Shaping a Nanobody Interface Against a PadR Family Regulator

The target is a DNA-binding transcriptional regulator of the PadR family from Actinomycetes, or possibly one domain of it. Its binding site spans a helical surface and neighbouring strands with a loop.

Target sequence: MRNGELREPVFWILTSLAGGRQHGYAIIQAAAELSDGRATIAVTTLYASLERLEQDGLVRGDGDEVVGGRLRRYFAITPDGEQRLADEAARLDTKLRVLRARLGHRPAGAAGGAA

Starting binder, a nanobody (VHH) of 116 residues: EVQLVESGGGLVQPGRSLTLSCAASGFTIRFLLMGWYRQAPGKQRELVAAIVLRSTWYADSVKGRFTISRDNAKNSIYLQMNSLRPEDTALYYCAAIMFDPSKDYWGQGTQVTVSS

Predicted starting complex, target first:
Amino acid sequence: MRNGELREPVFWILTSLAGGRQHGYAIIQAAAELSDGRATIAVTTLYASLERLEQDGLVRGDGDEVVGGRLRRYFAITPDGEQRLADEAARLDTKLRVLRARLGHRPAGAAGGAA
Amino acid sequence: EVQLVESGGGLVQPGRSLTLSCAASGFTIRFLLMGWYRQAPGKQRELVAAIVLRSTWYADSVKGRFTISRDNAKNSIYLQMNSLRPEDTALYYCAAIMFDPSKDYWGQGTQVTVSS
Repeated sequence: MRNGELREPVFWILTSLAGGRQHGYAIIQAAAELSDGRATIAVTTLYASLERLEQDGLVRGDGDEVVGGRLRRYFAITPDGEQRLADEAARLDTKLRVLRARLGHRPAGAAGGAA
Repeated sequence: EVQLVESGGGLVQPGRSLTLSCAASGFTIRFLLMGWYRQAPGKQRELVAAIVLRSTWYADSVKGRFTISRDNAKNSIYLQMNSLRPEDTALYYCAAIMFDPSKDYWGQGTQVTVSS
């Protein structure tokens, strides 16, 4: 397993929470929407991931409410979680730049003066 | 083959204690939101206590008197009910609360009667 990079469910959970605090169902819905249906997180994977993220200080509990007789527990990203996500963004950007260079991709605007 | 089985209900005097148990089979509860609900005659079913991971929640009417806990090795949750009151008389249900209500799992219930 690759240490230091975010696993797919963790990436989408943190990204979902970067937009504001959310309860578990909302996190699953946001992950699916933000990933164009590629990230389908099972409830057990969600709570296992949230446990790990709380232990690592990247997420915290942010209140509870009962809606329609059902508990909604809210979670929020922490400043450390925001920093971790920013680090991941920088890492992904580096990977994308290397990939594009190897594939010879030249955006039309960038290639307009090149010959 | 998924089952939640409650036990430990009974008739008790006001001020006494009772422990309810709920054993799950066919699935693992460690990473699920588990709850105890109760329904008194003529009333709506209400959430009494809930546990997910290490976090607990309690209805105001039972806070300080009831304690929910989970034993992952036994795949079970418990409700310790102290200082019981006649108002706690109800059928108590164990539930695994899924995000889609149609997928919730419910036990059959165990009766708690607190005679005044």

Numbering runs sequentially along each chain and follows no antibody scheme. The target's helices present Y25, I28, V43, T44, Y47, A48 and E51, its strands D64, V66, R70, L71, R73 and F75, and its loop G69. Binder F31 and F99 lie against the helices, while binder L33, W57, P101 and D104 meet the strands.

Each candidate is ranked against the current lead, initially the starting design. All structures, and all judgments of whether binding rises, falls or holds, are computed rather than measured.

The first candidate carries P101W in CDR3, and its predicted affinity is severely compromised. The proline rests against target R70, whereas the tryptophan variant cannot be placed on the target with confidence. A bulky indole may not fit here, and the loop may also depend on proline's restricted backbone.

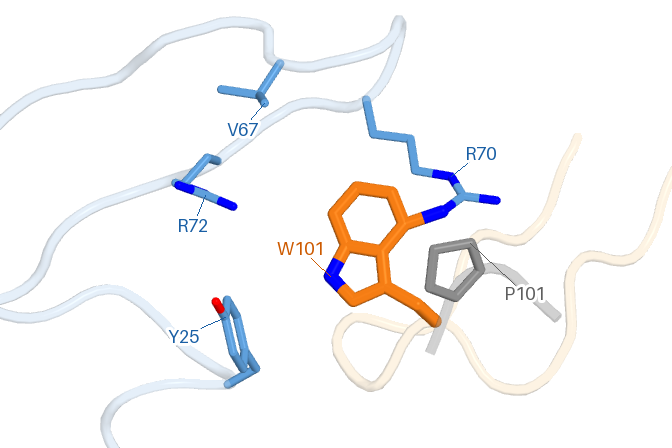
P101W is shown near target Y25, V67, R70 and R72, with the old side chain gray, the new one orange and target residues blue. Here and below, any dashes link polar atoms that lie close in one sampled model; the discussion ignores those that don't recur across predictions.

After W57Y/F99T/P101Y, the binder is expected to bind far more loosely. In the lead, W57 of CDR2 covers target D64, V66 and L71, F99 of CDR3 nestles among target Y25, I28, V43 and their neighbours, and P101 meets target R70. No reliable complex emerges for the variant. It shrinks two hydrophobic side chains and removes a proline, but their separate costs are unknown.

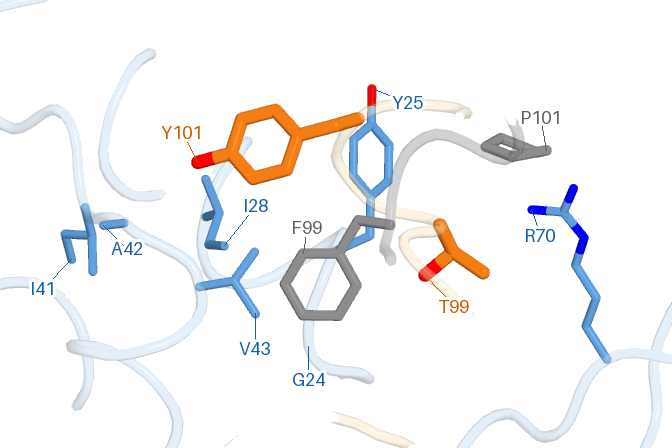
F99T and P101Y are shown with target residues including Y25, I28, V43 and R70.

Relative to the current lead, V52L in CDR2 makes the modelled interaction stronger. Like valine, leucine lies against target Y47 and R73, but its backbone also forms a hydrogen bond to R73, while that from binder T56 disappears. The extra carbon may fill the space better and settle the loop against the arginine. This candidate becomes the lead.

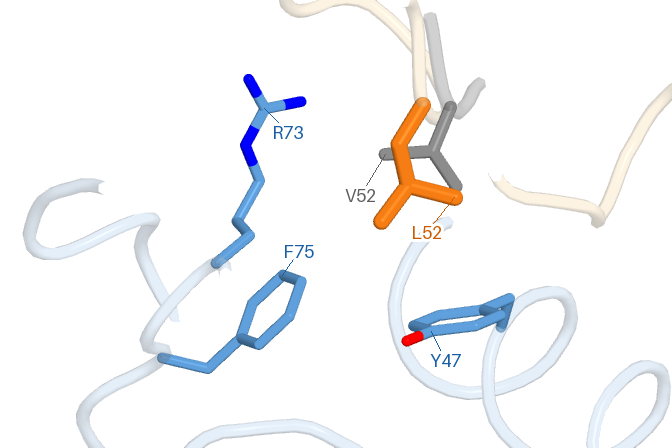
V52L is shown beside target Y47, R73 and F75.

Predicted affinity for M98L in CDR3 is essentially unaltered. Both residues bond to target R70 through the backbone, which probably explains why either hydrophobic side chain serves. The lead keeps methionine.

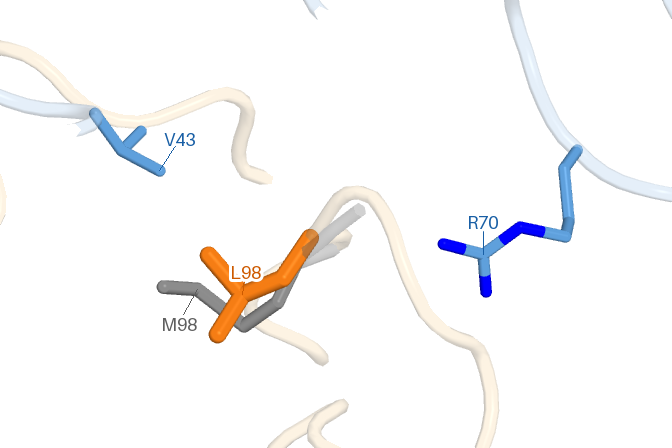
M98L is shown with target V43 and R70.

After F31G in CDR1, binding is predicted to be much looser. Phenylalanine spreads across target T44, Y47 and A48, whereas glycine only grazes V43, T44 and Y47. The lead's salt bridge from binder R30 to target E51 also goes, although binder T56 regains its bond to target R73. Leaving the helix uncovered is a plausible cause.

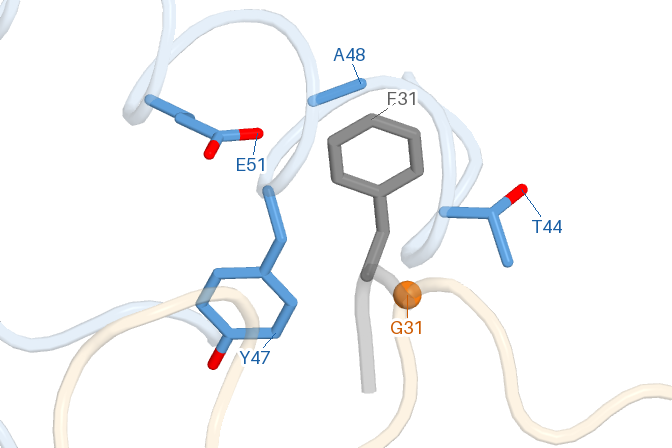
F31G is shown against target T44, Y47, A48 and E51.

Compared with the current lead, F31I makes the computed interaction far weaker. Isoleucine keeps contact with target T44 but gives up Y47 and A48. Hydrophobicity alone seems insufficient, since a short, branched side chain cannot cover the same surface as a flat ring.

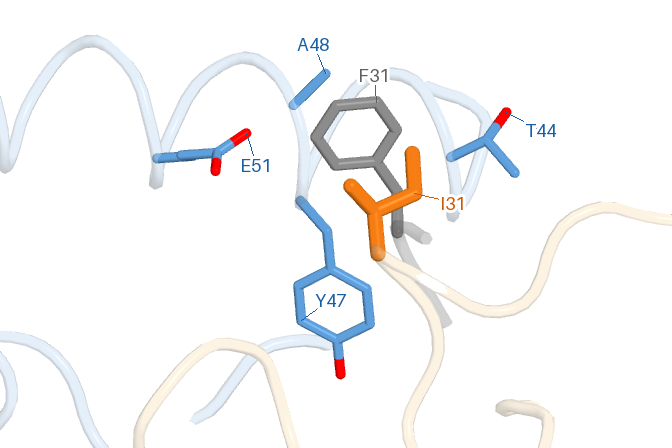
F31I is shown with target T44, Y47, A48 and E51.

For R30F in CDR1, predicted affinity falls sharply. Arginine forms a salt bridge with target E51, while phenylalanine finds no lasting contact. An uncharged ring cannot complement a carboxylate, so the lost charge pair is the likely explanation.

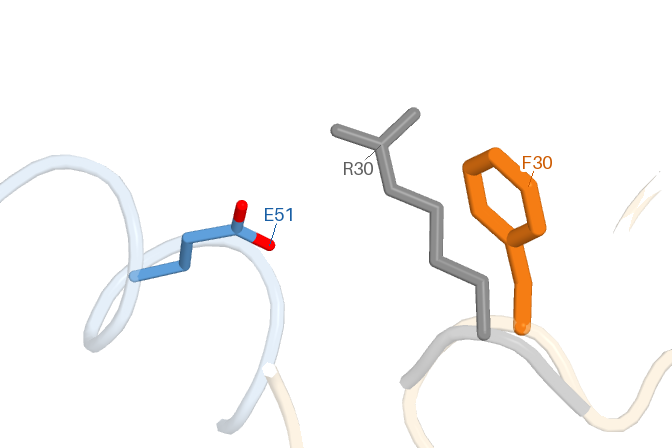
R30F is shown beside target E51.

After F31R, the binder is expected to hold the target more loosely. Of the ring's contacts with target T44, Y47 and A48, arginine retains only A48, and binder T56 again bonds to target R73. The penalty is milder than with glycine or isoleucine, perhaps because arginine's long chain and flat tip partly imitate the ring.

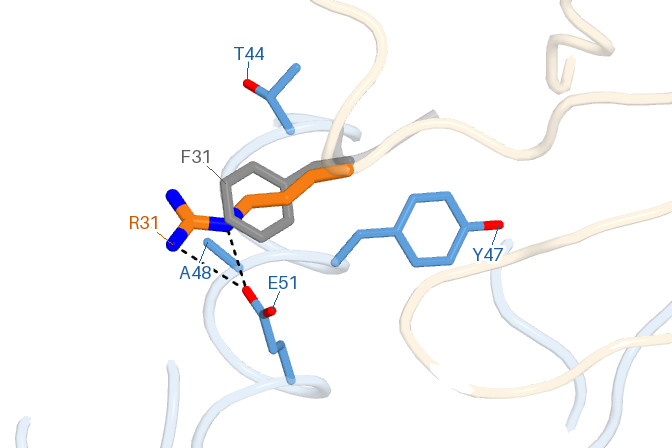
F31R is shown among target T44, Y47, A48 and E51.

Against the current lead, L53D in CDR2 makes the predicted interaction neither clearly stronger nor weaker. Leucine touches target Y47 and E51. Aspartate keeps only E51 and brings a like charge close to it. These contacts do not explain the tolerance, though exposure to solvent could soften the repulsion. Leucine stays.

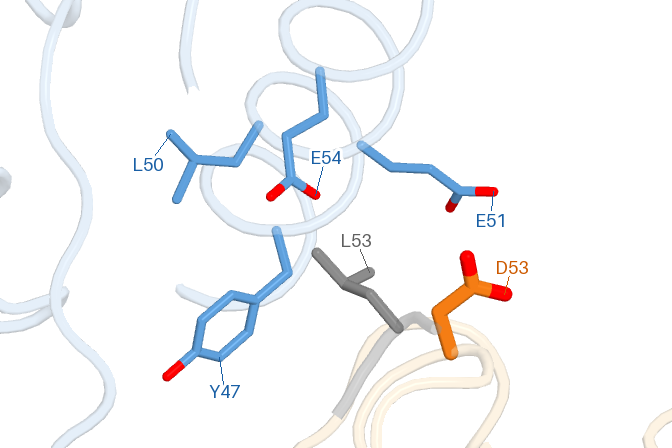
L53D is shown near target Y47, L50, E51 and E54.

Computed affinity for F31E is heavily compromised. Glutamate touches target T44 but loses Y47 and A48. Binder R30 also loses its salt bridge to target E51, and binder L52 its packing against target R73. The missing ring probably matters again, and an acid near target E51 may add to the cost.

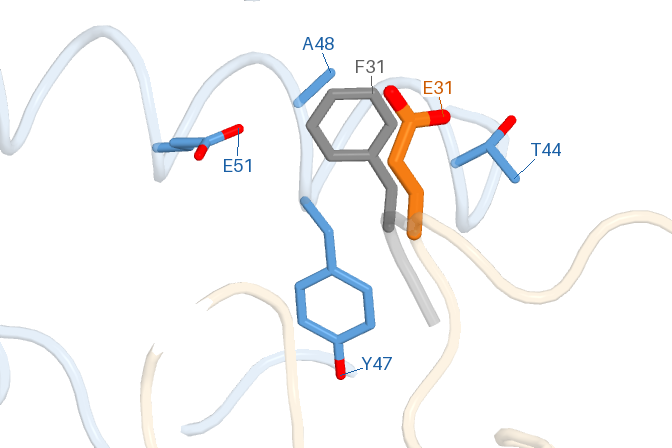
F31E is shown facing target T44, Y47, A48 and E51.

After R54K in CDR2, the binder is predicted to bind much as before. Arginine only brushes target Q55 and lysine has no persistent partner, so this exchange of positive side chains appears to put little at stake. It is not carried forward.

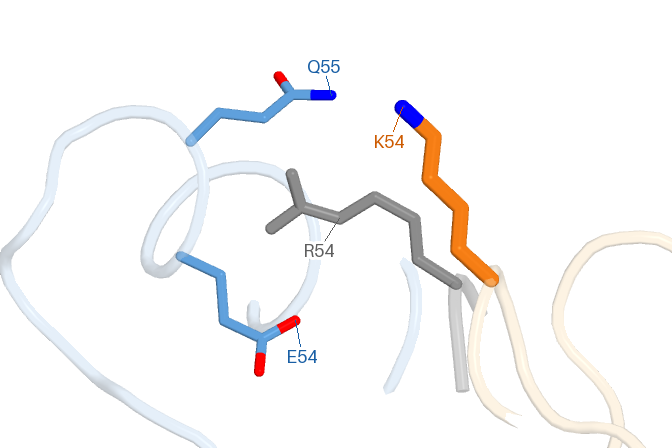
R54K is shown with target E54 and Q55.

Relative to the current lead, R30S/A50F/L52Y makes the modelled interaction far weaker. In the lead, binder R30 pairs with target E51, while in CDR2, A50 just reaches target L71 and L52 fits against target Y47 and R73. The variant has no dependable binding geometry. Loss of the salt bridge and crowding by the new rings could each contribute.

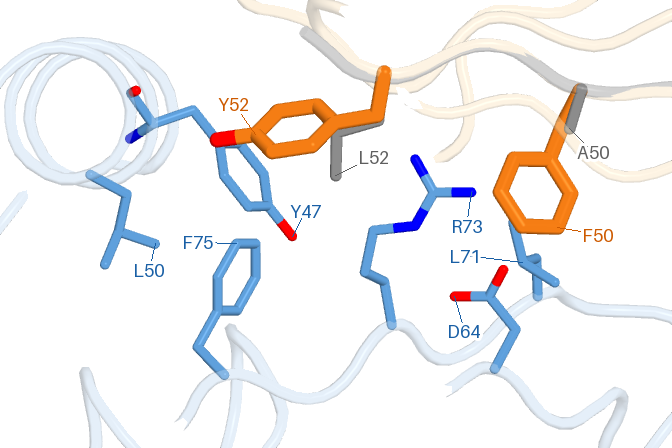
L52Y and A50F, with the variant laid onto the earlier design's pose, are shown near target residues including Y47, L71 and R73.

Predicted affinity for L33I in CDR1 is improved. Both isomers contact target L71, and binder L53 loses its contact with target Y47, so the contacts offer no clear explanation. Branching closer to the backbone may subtly improve the fit. The new lead carries L33I/V52L.

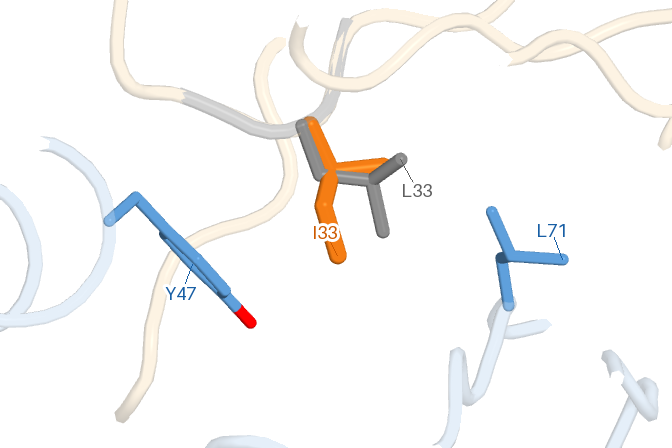
L33I is shown with target Y47 and L71.

After R54N/T56E/F99P, the binder is expected to bind more tightly. In CDR2, N54 lightly touches target E51 where arginine had no stable contact, and E56 skims target D64 and R73 as threonine did. In CDR3, P99 keeps phenylalanine's contacts with target Y25 and V43 but gives up I28. Framework L47 of the binder gains contact with target L71.

Proline may stiffen CDR3 enough to repay its smaller surface, but no replacement is tested alone, so the gain belongs to the set. All three pass into the lead.

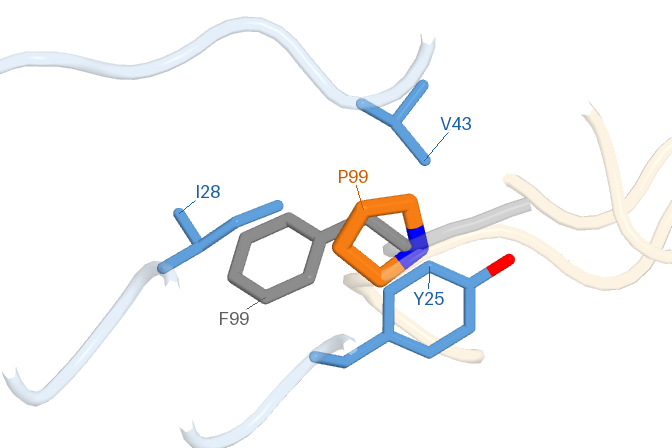
F99P is shown against target Y25, I28 and V43.

Compared with this lead, I33Y/E56Q/P99Y makes the computed interaction much weaker. Binder I33 by now touches target Y25, Y47 and L71. Tyrosine there keeps L71 but turns to target R73, bonding to its backbone. Binder Q56 loses glutamate's light contacts, and Y99 retains target Y25 without V43.

Binder L53 and S55 gain packing, but L32 and A50 lose theirs, and L52 loses its hydrogen bond to target R73. The larger rings may displace their neighbours, a cost that a new hydrogen bond need not repay.

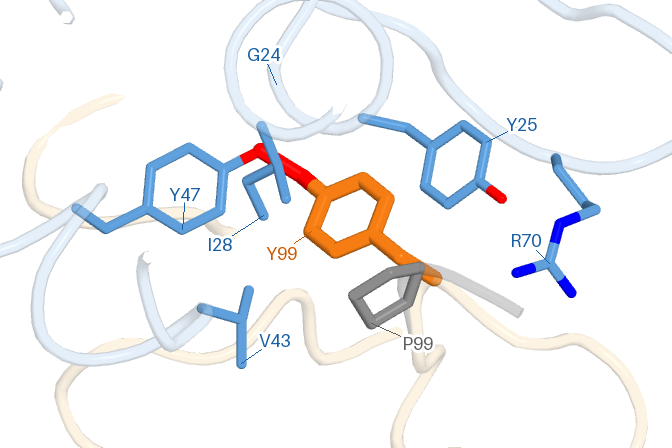
P99Y is shown among target residues including Y25, I28, V43 and Y47.

For P101G, predicted affinity is greatly reduced. Glycine loses proline's contact with target R70, and the effects spread. Binder P99 shifts from target Y25 to Y47 as binder D100 moves onto Y25, while binder L32 and I33 lose target V43 and Y47, respectively. Since both tryptophan and glycine fare poorly here, proline's compact shape and rigidity probably help organize CDR3.

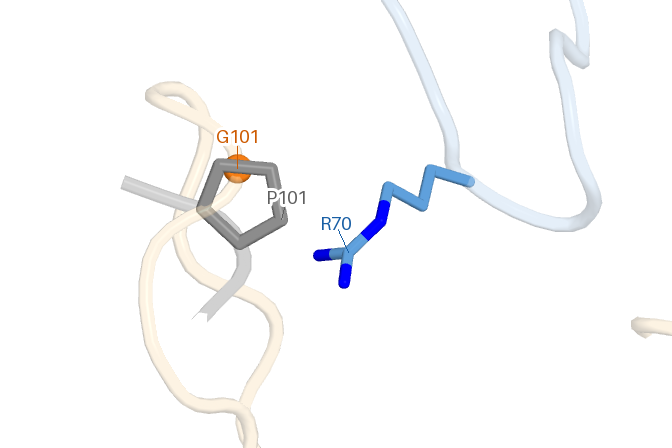
P101G is shown beside target R70.

After L32Y/L53Y/D104E, binding is predicted to be looser. In CDR1, Y32 touches target T44 where leucine touched V43. Binder Y53 extends its packing from target E51 to Y47 and bonds to both backbones, and E104 in CDR3 preserves the salt bridge to target R70. Binder S55 gains a hydrogen bond to target R73, but I33 and A50 release target L71, and I97 stops packing against target R70. The lost packing may outweigh the added bonds, though no single replacement can be blamed.

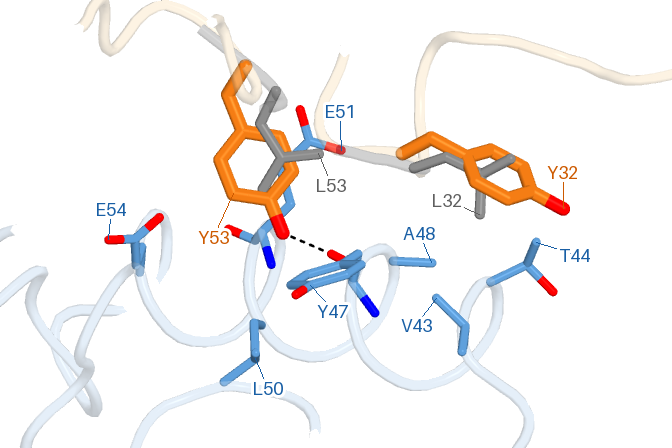
L53Y and L32Y are shown with target residues including V43, T44, Y47 and E51.

The best design of the series is therefore L33I/V52L/R54N/T56E/F99P. Its interface is modelled with confidence, and its predicted binding ranks far above that of the start.

Final sequence: EVQLVESGGGLVQPGRSLTLSCAASGFTIRFLIMGWYRQAPGKQRELVAAILLNSEWYADSVKGRFTISRDNAKNSIYLQMNSLRPEDTALYYCAAIMPDPSKDYWGQGTQVTVSS

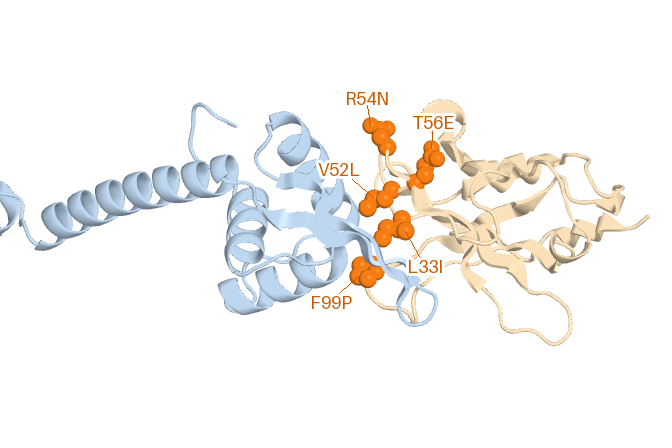
The whole final complex is shown with the target pale blue, the binder pale orange and side chains that differ from the start as orange spheres.

On the target's helices, the predictions favor a binder with phenylalanine at 31 to cover target T44, Y47 and A48, and arginine at 30 to pair with target E51. Between helices and strands they favor medium aliphatic side chains, with binder I33 against target Y25, Y47 and L71, and binder L52 against target Y47 and R73. In CDR3 they favor proline at 101 and, in company with N54 and E56, at 99.

The favored design also surrounds target L71 with binder L47, A50 and W57, pairs binder D104 with target R70, and bonds binder Y37 to the backbone of target G69, although none of these positions is varied alone. Binder positions 53, 54 and 98 accept the single replacements tried. The predictions argue against removing the ring at 31, the charge at 30 or the proline at 101, and against combinations that put new aromatic bulk into this interface, even when they add hydrogen bonds.